# Mutations at the Interface of a Minibinder for a Universal Stress Protein

The target was a universal stress protein from Spirochaetota.

Target sequence: MESLSLFNRIMFCTDFSSESAAAFNYALELSRVCKNAEIIIFHVIAEPDAHFWKTYIYEKDQLDDKARKDIELQFEQRYLSLVPDGTNVTTRIEIGNAGQQILRVVEEEKIDLLIMGRKRKKKKPGMFFGDNAKAMLQKAQCPILIIPEN

Starting minibinder sequence: MSYIEEIARALRVVKRLMEEFGVASNPILKAKIKGKDVDLYLTTSIEELKKRFPDADPEELLRIYEEKLRKLEKEEGVEIELV

Predicted complex (target, then binder):
Amino acid sequence: MESLSLFNRIMFCTDFSSESAAAFNYALELSRVCKNAEIIIFHVIAEPDAHFWKTYIYEKDQLDDKARKDIELQFEQRYLSLVPDGTNVTTRIEIGNAGQQILRVVEEEKIDLLIMGRKRKKKKPGMFFGDNAKAMLQKAQCPILIIPEN
Amino acid sequence: MSYIEEIARALRVVKRLMEEFGVASNPILKAKIKGKDVDLYLTTSIEELKKRFPDADPEELLRIYEEKLRKLEKEEGVEIELV
Repeated sequence: MESLSLFNRIMFCTDFSSESAAAFNYALELSRVCKNAEIIIFHVIAEPDAHFWKTYIYEKDQLDDKARKDIELQFEQRYLSLVPDGTNVTTRIEIGNAGQQILRVVEEEKIDLLIMGRKRKKKKPGMFFGDNAKAMLQKAQCPILIIPEN
Repeated sequence: MSYIEEIARALRVVKRLMEEFGVASNPILKAKIKGKDVDLYLTTSIEELKKRFPDADPEELLRIYEEKLRKLEKEEGVEIELV
């Protein structure tokens, strides 16, 4: 029996919350015990609602570029600075519906483990994984580990 | 065995269940490993189970699924407490 080599590519989904930070430590440790499995740090930028659709259409490329740069800075400040030498970490940013993008990227990147944090209570809007994303994640083609906040 | 190694083996159990029964939507199952809560999503199809066990009612389907889970749990050497 090959003990701990089943996971080659781990996707860590983040909304930059404190719950996500705790889950990232699990991703690092799981990569280590799974023969340095690759970690993809993943974030989905939500599209504007219909109220702002006209503005979004005209300025989409510039807004998307700014939003991506903001997210890249967050990746660096919150996660990449914590990565031990030799760990194989990459980043990926998508725009759209979180559940749809997660499912698409899991298949595209051949992700074999999803990891994310969970908020205990909804006290603030903007949770990365709302009810729609949860329903879509039940269709994922790989195991999902959700780490509750300590 | 360390806590992280037990989580990795529990996730392997989940992956092996998915390989045996196919990928599907399922309820979120909460588990404890060494007394600490983690959420493991089991992904198997009620529809796939019905194809394999067409005469089973829903309670029998859940029993079949749980029996396979416990067998794989033993093979992987991990203790998973469903809550």

Every complex described here, and every judgement of how well a variant bound, came from a structure prediction model and not from an experiment.

## Helix 1, strand 2 and their surroundings

The first trial made the mutation I7Y in the starting design, which served as the first template, the best design so far. The result was a large predicted loss. Ile7, on the binder's helix 1, had packed against the target's Tyr26 and Leu145. Tyr7 still met Tyr26 but no longer reached Leu145. A likely reason is that the larger, partly polar tyrosine suited this greasy spot less well than isoleucine.

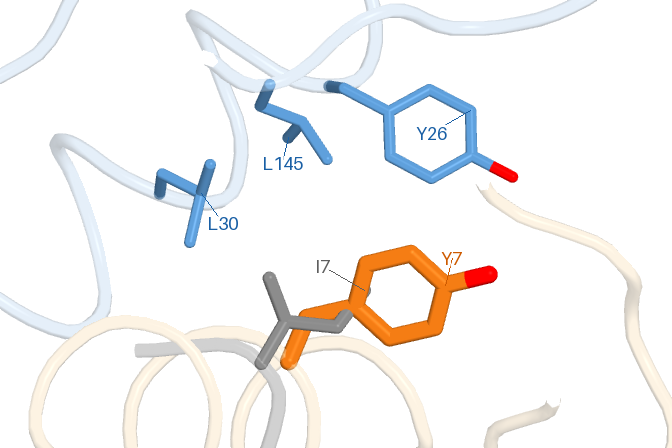
The mutation I7Y, with the old side chain in gray, the new one in orange and the target's Tyr26, Leu30 and Leu145 in blue. Dashes in these pictures mark polar contacts in a single prediction; the description keeps to bonds found in a majority of the models.

The second trial combined D39W and Y41F, neighbors on the binder's strand 2, and brought no real predicted change. The template was kept. Asp39 had formed a salt bridge with the target's Arg118 and a backbone hydrogen bond with Ile146. Trp39 kept the backbone bond and packed against both residues instead. Phe41 still packed on Ile144 and Ile146, and added Met127. The new aromatic packing may have made up for the lost charge pair, though the two mutations were not separated.

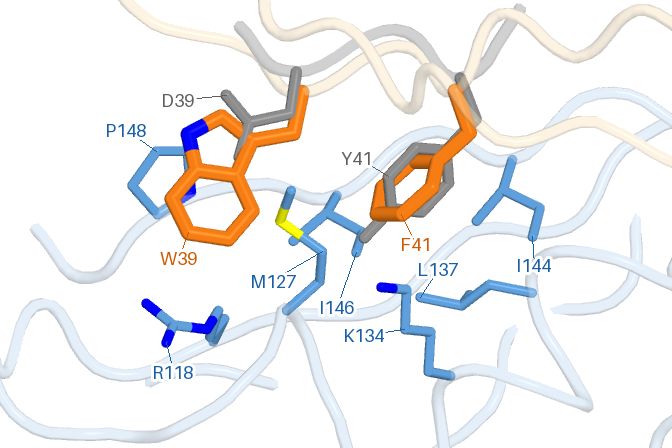
The mutations D39W and Y41F, beside target residues including Arg118, Met127, Ile144 and Ile146.

Next came A24H, in the loop after helix 1. It was predicted to bind about as well as the template, which stayed in place. Both the old alanine and the new histidine only grazed the target's Gln138, so there was little contact to win or lose.

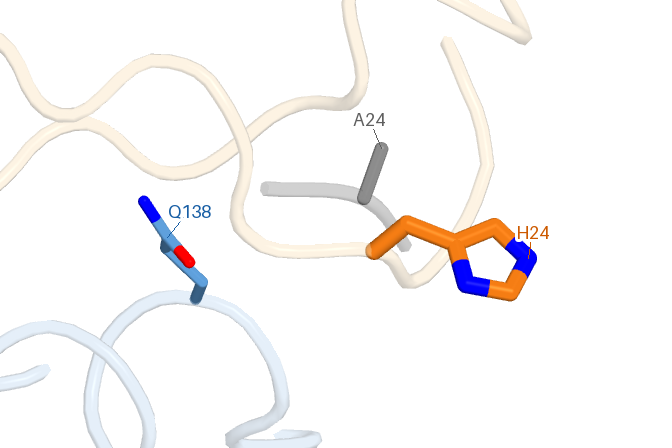
The mutation A24H, beside the target's Gln138.

The fourth trial, E76Q, changed a residue on helix 3 and gave a predicted loss. Neither Glu76 nor Gln76 held a steady contact with the target. The one difference at the interface lay elsewhere, where the binder's Val23 lost its packing on Gln141. The contacts do not explain the result.

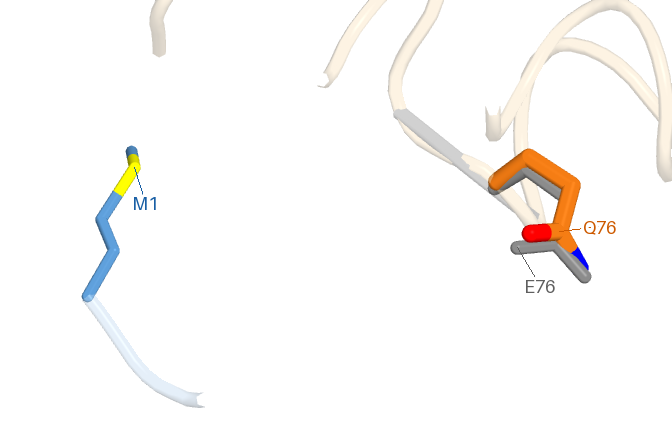
The mutation E76Q, with the target's Met1 the only target residue drawn.

M18F, toward the end of helix 1, was also a predicted loss. Met18 had packed across the target's Gln141, Cys142 and Pro143, whereas Phe18 kept only Gln141. Leu11 of the binder picked up Leu30, but this did not rescue the variant. Methionine's slim, greasy chain probably suited this stretch better than a broad aromatic ring.

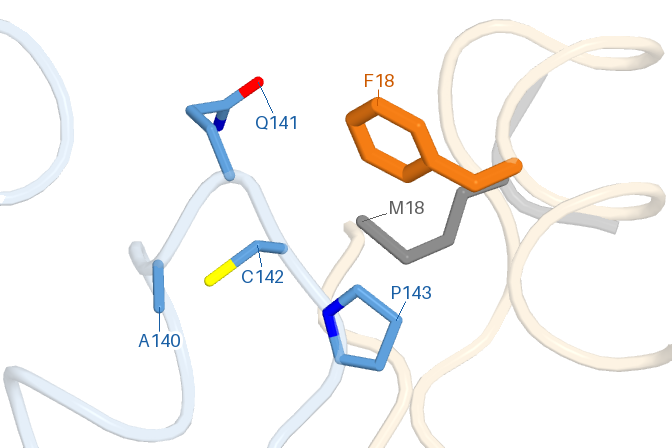
The mutation M18F, beside the target's Ala140, Gln141, Cys142 and Pro143.

The sixth trial paired D39L with E76L and ended in a predicted loss. Leu39 gave up the salt bridge with Arg118, kept the backbone bond with Ile146 and packed on Phe128 and Ile146. Leu76 touched nothing on the target. Elsewhere the binder gained contacts: Leu11 with Leu30, and Thr43 with Gln138 and the backbone of Ala140. The contacts therefore leave the loss unexplained. The same salt bridge had been lost in the second trial without a penalty, and E76Q alone had already fared worse.

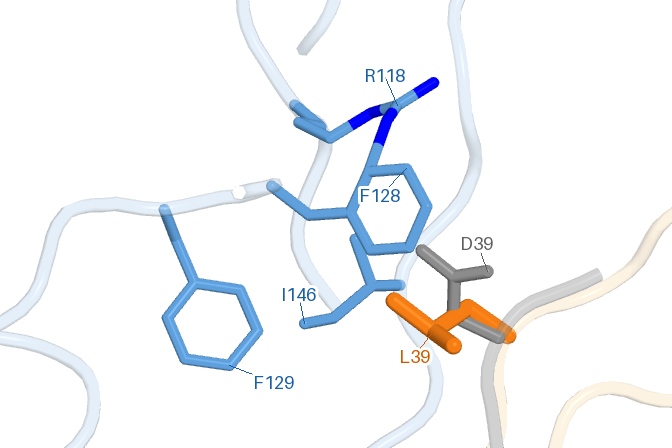
The mutation D39L, beside the target's Arg118, Phe128, Phe129 and Ile146.

## Strand 1, strand 2 and the connecting loop

The seventh trial combined P27S, in the loop before strand 1, with I33P, at the end of that strand. It gave a clear predicted gain, and the double mutant became the new template. None of the four side chains, old or new, steadily touched the target. The changes appeared nearby: Ile28 now packed on the target's Leu137 and Gln138, and Asp37 formed a salt bridge with Arg120. The pair may have acted indirectly, by resettling strand 1, but neither mutation can be credited alone.

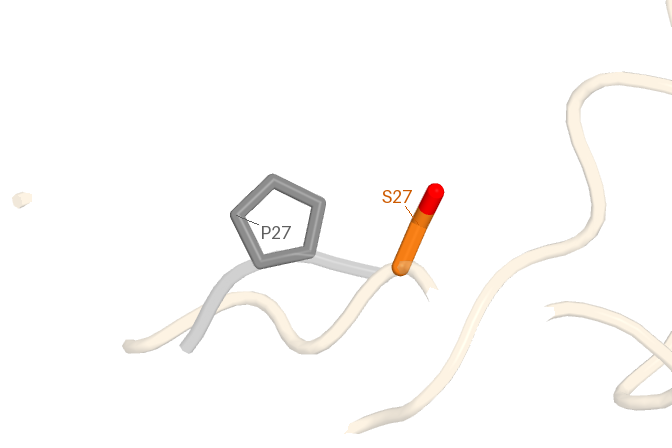
The mutation P27S, with the old binder laid onto the new pose and no target residue close enough to be drawn.

V38G, on strand 2, was tried in this new template and gave a predicted loss. Val38 had packed on the target's Tyr26, Leu145 and Ile147, and Gly38 touched none of them. The binder also lost the salt bridge from Asp37 to Arg120 and the packing of Thr43 on Gln138. Glycine has no side chain with which to fill the greasy space that valine had occupied, which probably accounts for much of the loss.

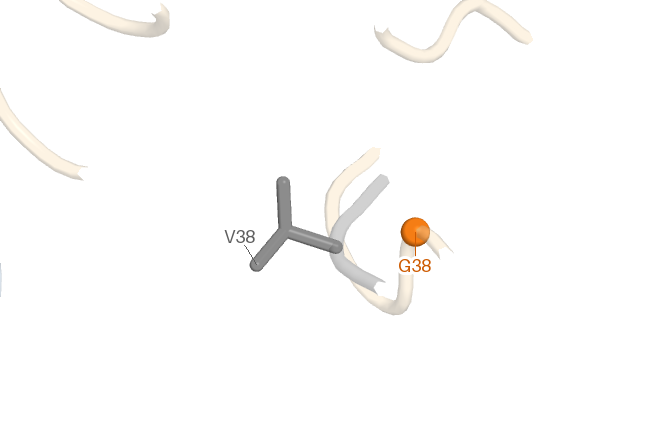
The mutation V38G, with the old binder laid onto the new pose and no target residue close enough to be drawn.

The ninth trial joined V23D to D39P, and again the prediction was a loss. Asp23 exchanged its packing on the target's Gln141 for a hydrogen bond to the same residue. Pro39 lost both the salt bridge with Arg118 and the backbone bond with Ile146. The whole pose shifted: Ile28 moved from Gln138 to Ile146, while Ile4 lost Tyr26 and Asp37 lost Arg120. Proline is poorly suited to backbone pairing, so D39P is a plausible culprit, but the trial does not isolate it.

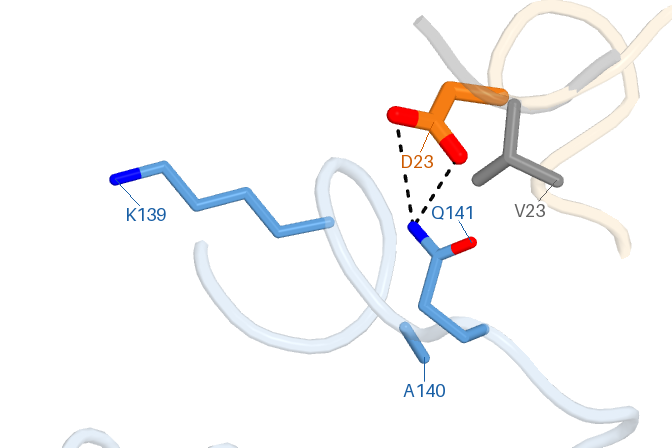
The mutation V23D, beside the target's Lys139, Ala140 and Gln141.

## The first turns of helix 1

A8R and D39S were tested together, with a large predicted loss. Ala8 had sat lightly against the target's Leu6, Phe7, Leu30 and Val33. Arg8 packed on Val33 and Cys34, and Ile4 lost its contact with Tyr26. Ser39 kept the backbone bond with Ile146 but not the salt bridge with Arg118. A long, charged side chain was probably a poor match for the greasy surface facing position 8, although the share due to D39S is unknown.

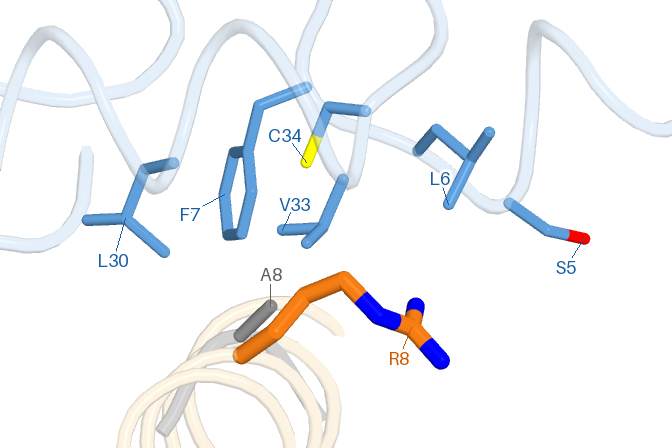
The mutation A8R, beside target residues including Leu6, Phe7, Leu30, Val33 and Cys34.

The eleventh trial, I7V with K15F, was another large predicted loss. Val7 kept Leu145 but lost Tyr26, the reverse of what Tyr7 had done. Lys15 had packed on the target's Phe7 and paired with the charge of Asp112. Phe15 packed on Leu6 and Pro143 instead. The shorter valine and the missing charge pair may both have contributed.

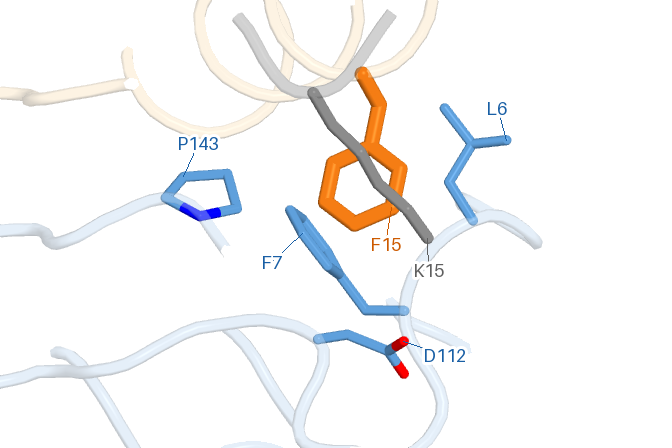
The mutation K15F, beside the target's Leu6, Phe7, Asp112 and Pro143.

A8L then tested a greasy side chain at position 8 by itself, and it too was a predicted loss. Leu8 packed more firmly than alanine had, on Leu6, Phe7 and Leu30, yet Ile4 again lost Tyr26. Extra bulk here seems to have disturbed its surroundings, even when its polarity matched the target.

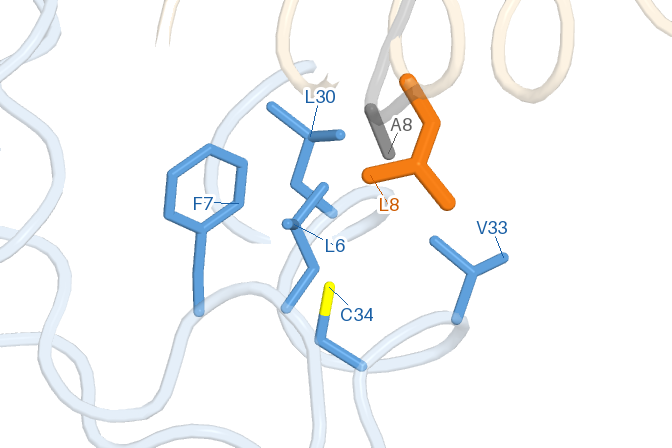
The mutation A8L, beside the target's Leu6, Phe7, Leu30, Val33 and Cys34.

## The end of strand 2, helix 1 and helix 2

T43E, at the end of strand 2, gave a clear predicted gain and became the new template. Thr43 had packed on the target's Gln138, while Glu43 formed a salt bridge with Lys134. The pose shifted as well. Met1 now packed on Tyr26 and Glu29, and Lys15 on Leu6, while Ile4 lost Tyr26, Val23 lost Gln141 and Ile28 lost Leu137. The pairing of opposite charges is the simplest explanation.

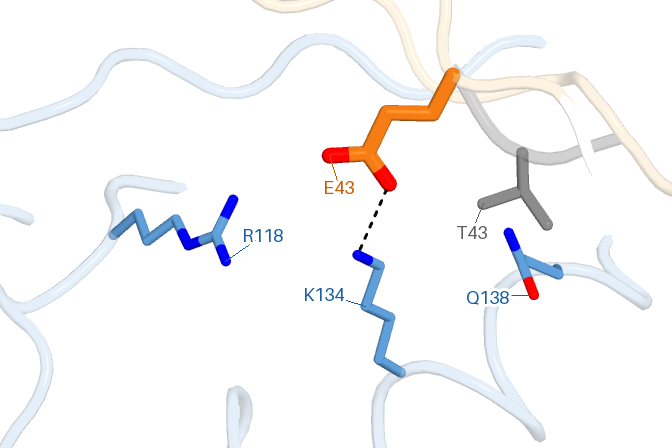
The mutation T43E, with the old binder laid onto the new pose beside the target's Arg118, Lys134 and Gln138.

L11Y and A24W were then introduced together, producing a large predicted loss. Leu11 had packed on the target's Phe7, Leu30, Leu113 and Leu145, and Ala24 on Lys139. The model could not place either new side chain with confidence, so their contacts cannot be read. Tyrosine's size and polar group may not have suited the greasy pocket around Leu11, but the tryptophan could also have done harm.

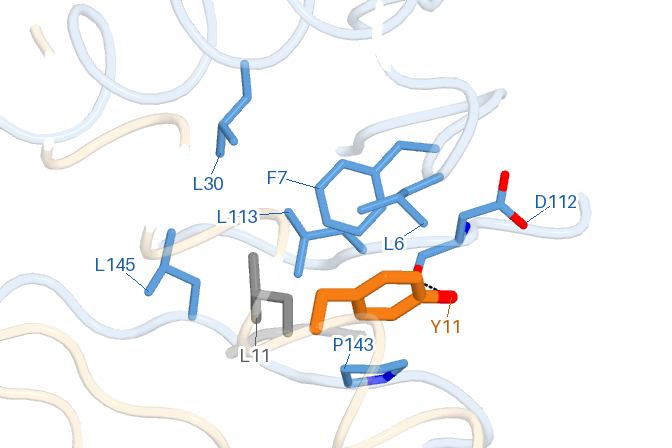
The mutation L11Y, beside target residues including Phe7, Leu30, Leu113 and Leu145.

The fifteenth trial paired K15F with A31V and was a predicted loss. Phe15 kept Pro143 but lost Leu6. Val31 held the backbone bond with Ile146 and added packing on Leu145 and Ile147. Farther away, Met1 lost Tyr26 and Glu29, and Tyr3 lost its hydrogen bond to Tyr26. The gains at position 31 did not offset the rest, and the contacts do not show which mutation was responsible.

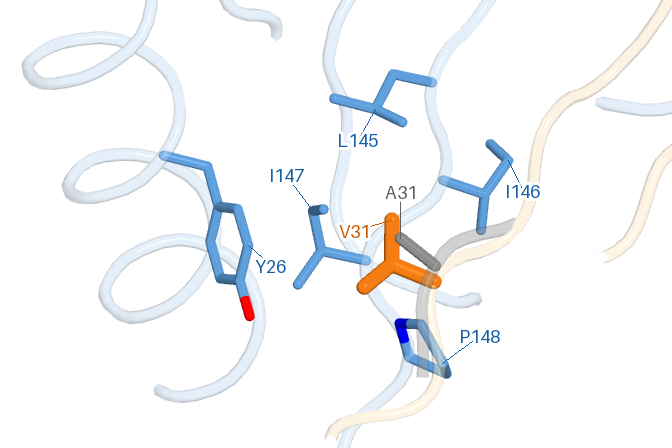
The mutation A31V, beside the target's Tyr26, Leu145, Ile146, Ile147 and Pro148.

R52K, on helix 2, left predicted binding essentially unchanged, and the template stood. Both side chains are positively charged, and neither touched the target.

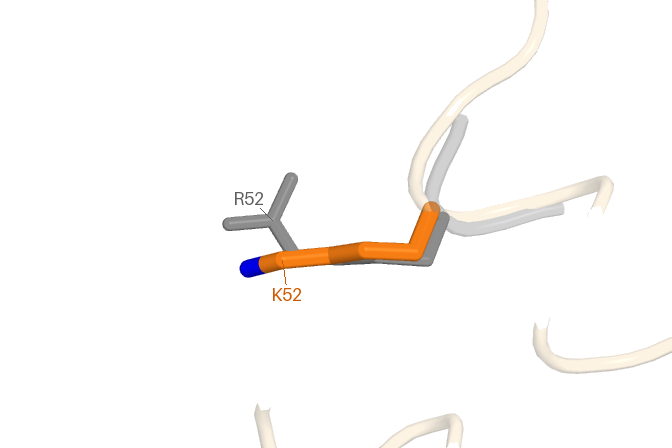
The mutation R52K, with no target residue close enough to be drawn.

## The assembled interface

The best design overall was the starting minibinder carrying P27S, I33P and T43E, with a large predicted gain over the start.

Final minibinder sequence: MSYIEEIARALRVVKRLMEEFGVASNSILKAKPKGKDVDLYLETSIEELKKRFPDADPEELLRIYEEKLRKLEKEEGVEIELV

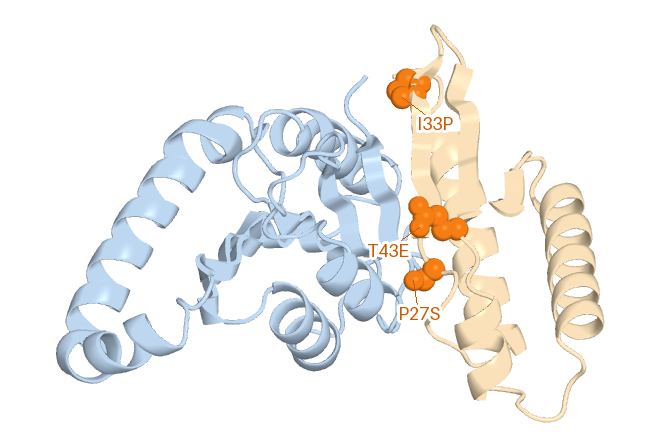
The whole final complex, with the target in pale blue, the binder in pale orange and the side chains that differ from the start as orange spheres.

## What this target wants from a binder

The predictions favor a greasy helix 1 laid against the target's Tyr26, Leu30, Leu113 and Leu145. Isoleucine is the best choice seen at position 7: tyrosine fared much worse, as did valine, though valine was tested only alongside K15F. Leucine at 11 and methionine at 18 are also worth keeping, with the case for 11 less certain because L11Y was paired. Position 8 favors a small residue. Lysine at 15 looks preferable to phenylalanine, which appeared only in losing pairs.

Beside the helix, strand 1 lines up with Ile144 and Ile146 through backbone hydrogen bonds, and its Ile28 adds greasy packing. On strand 2, position 38 needs a greasy side chain such as valine, and position 43 favors a negative charge facing Lys134. The salt bridge from Asp39 to Arg118 appears less essential, since one pair of mutations removed it at no predicted cost. Proline at 39 is best avoided, with the caution that it was tested only in combination.

Residues away from the target still deserve care. P27S and I33P helped as a pair without touching it, and Glu76 is best left alone even though the contacts do not show why.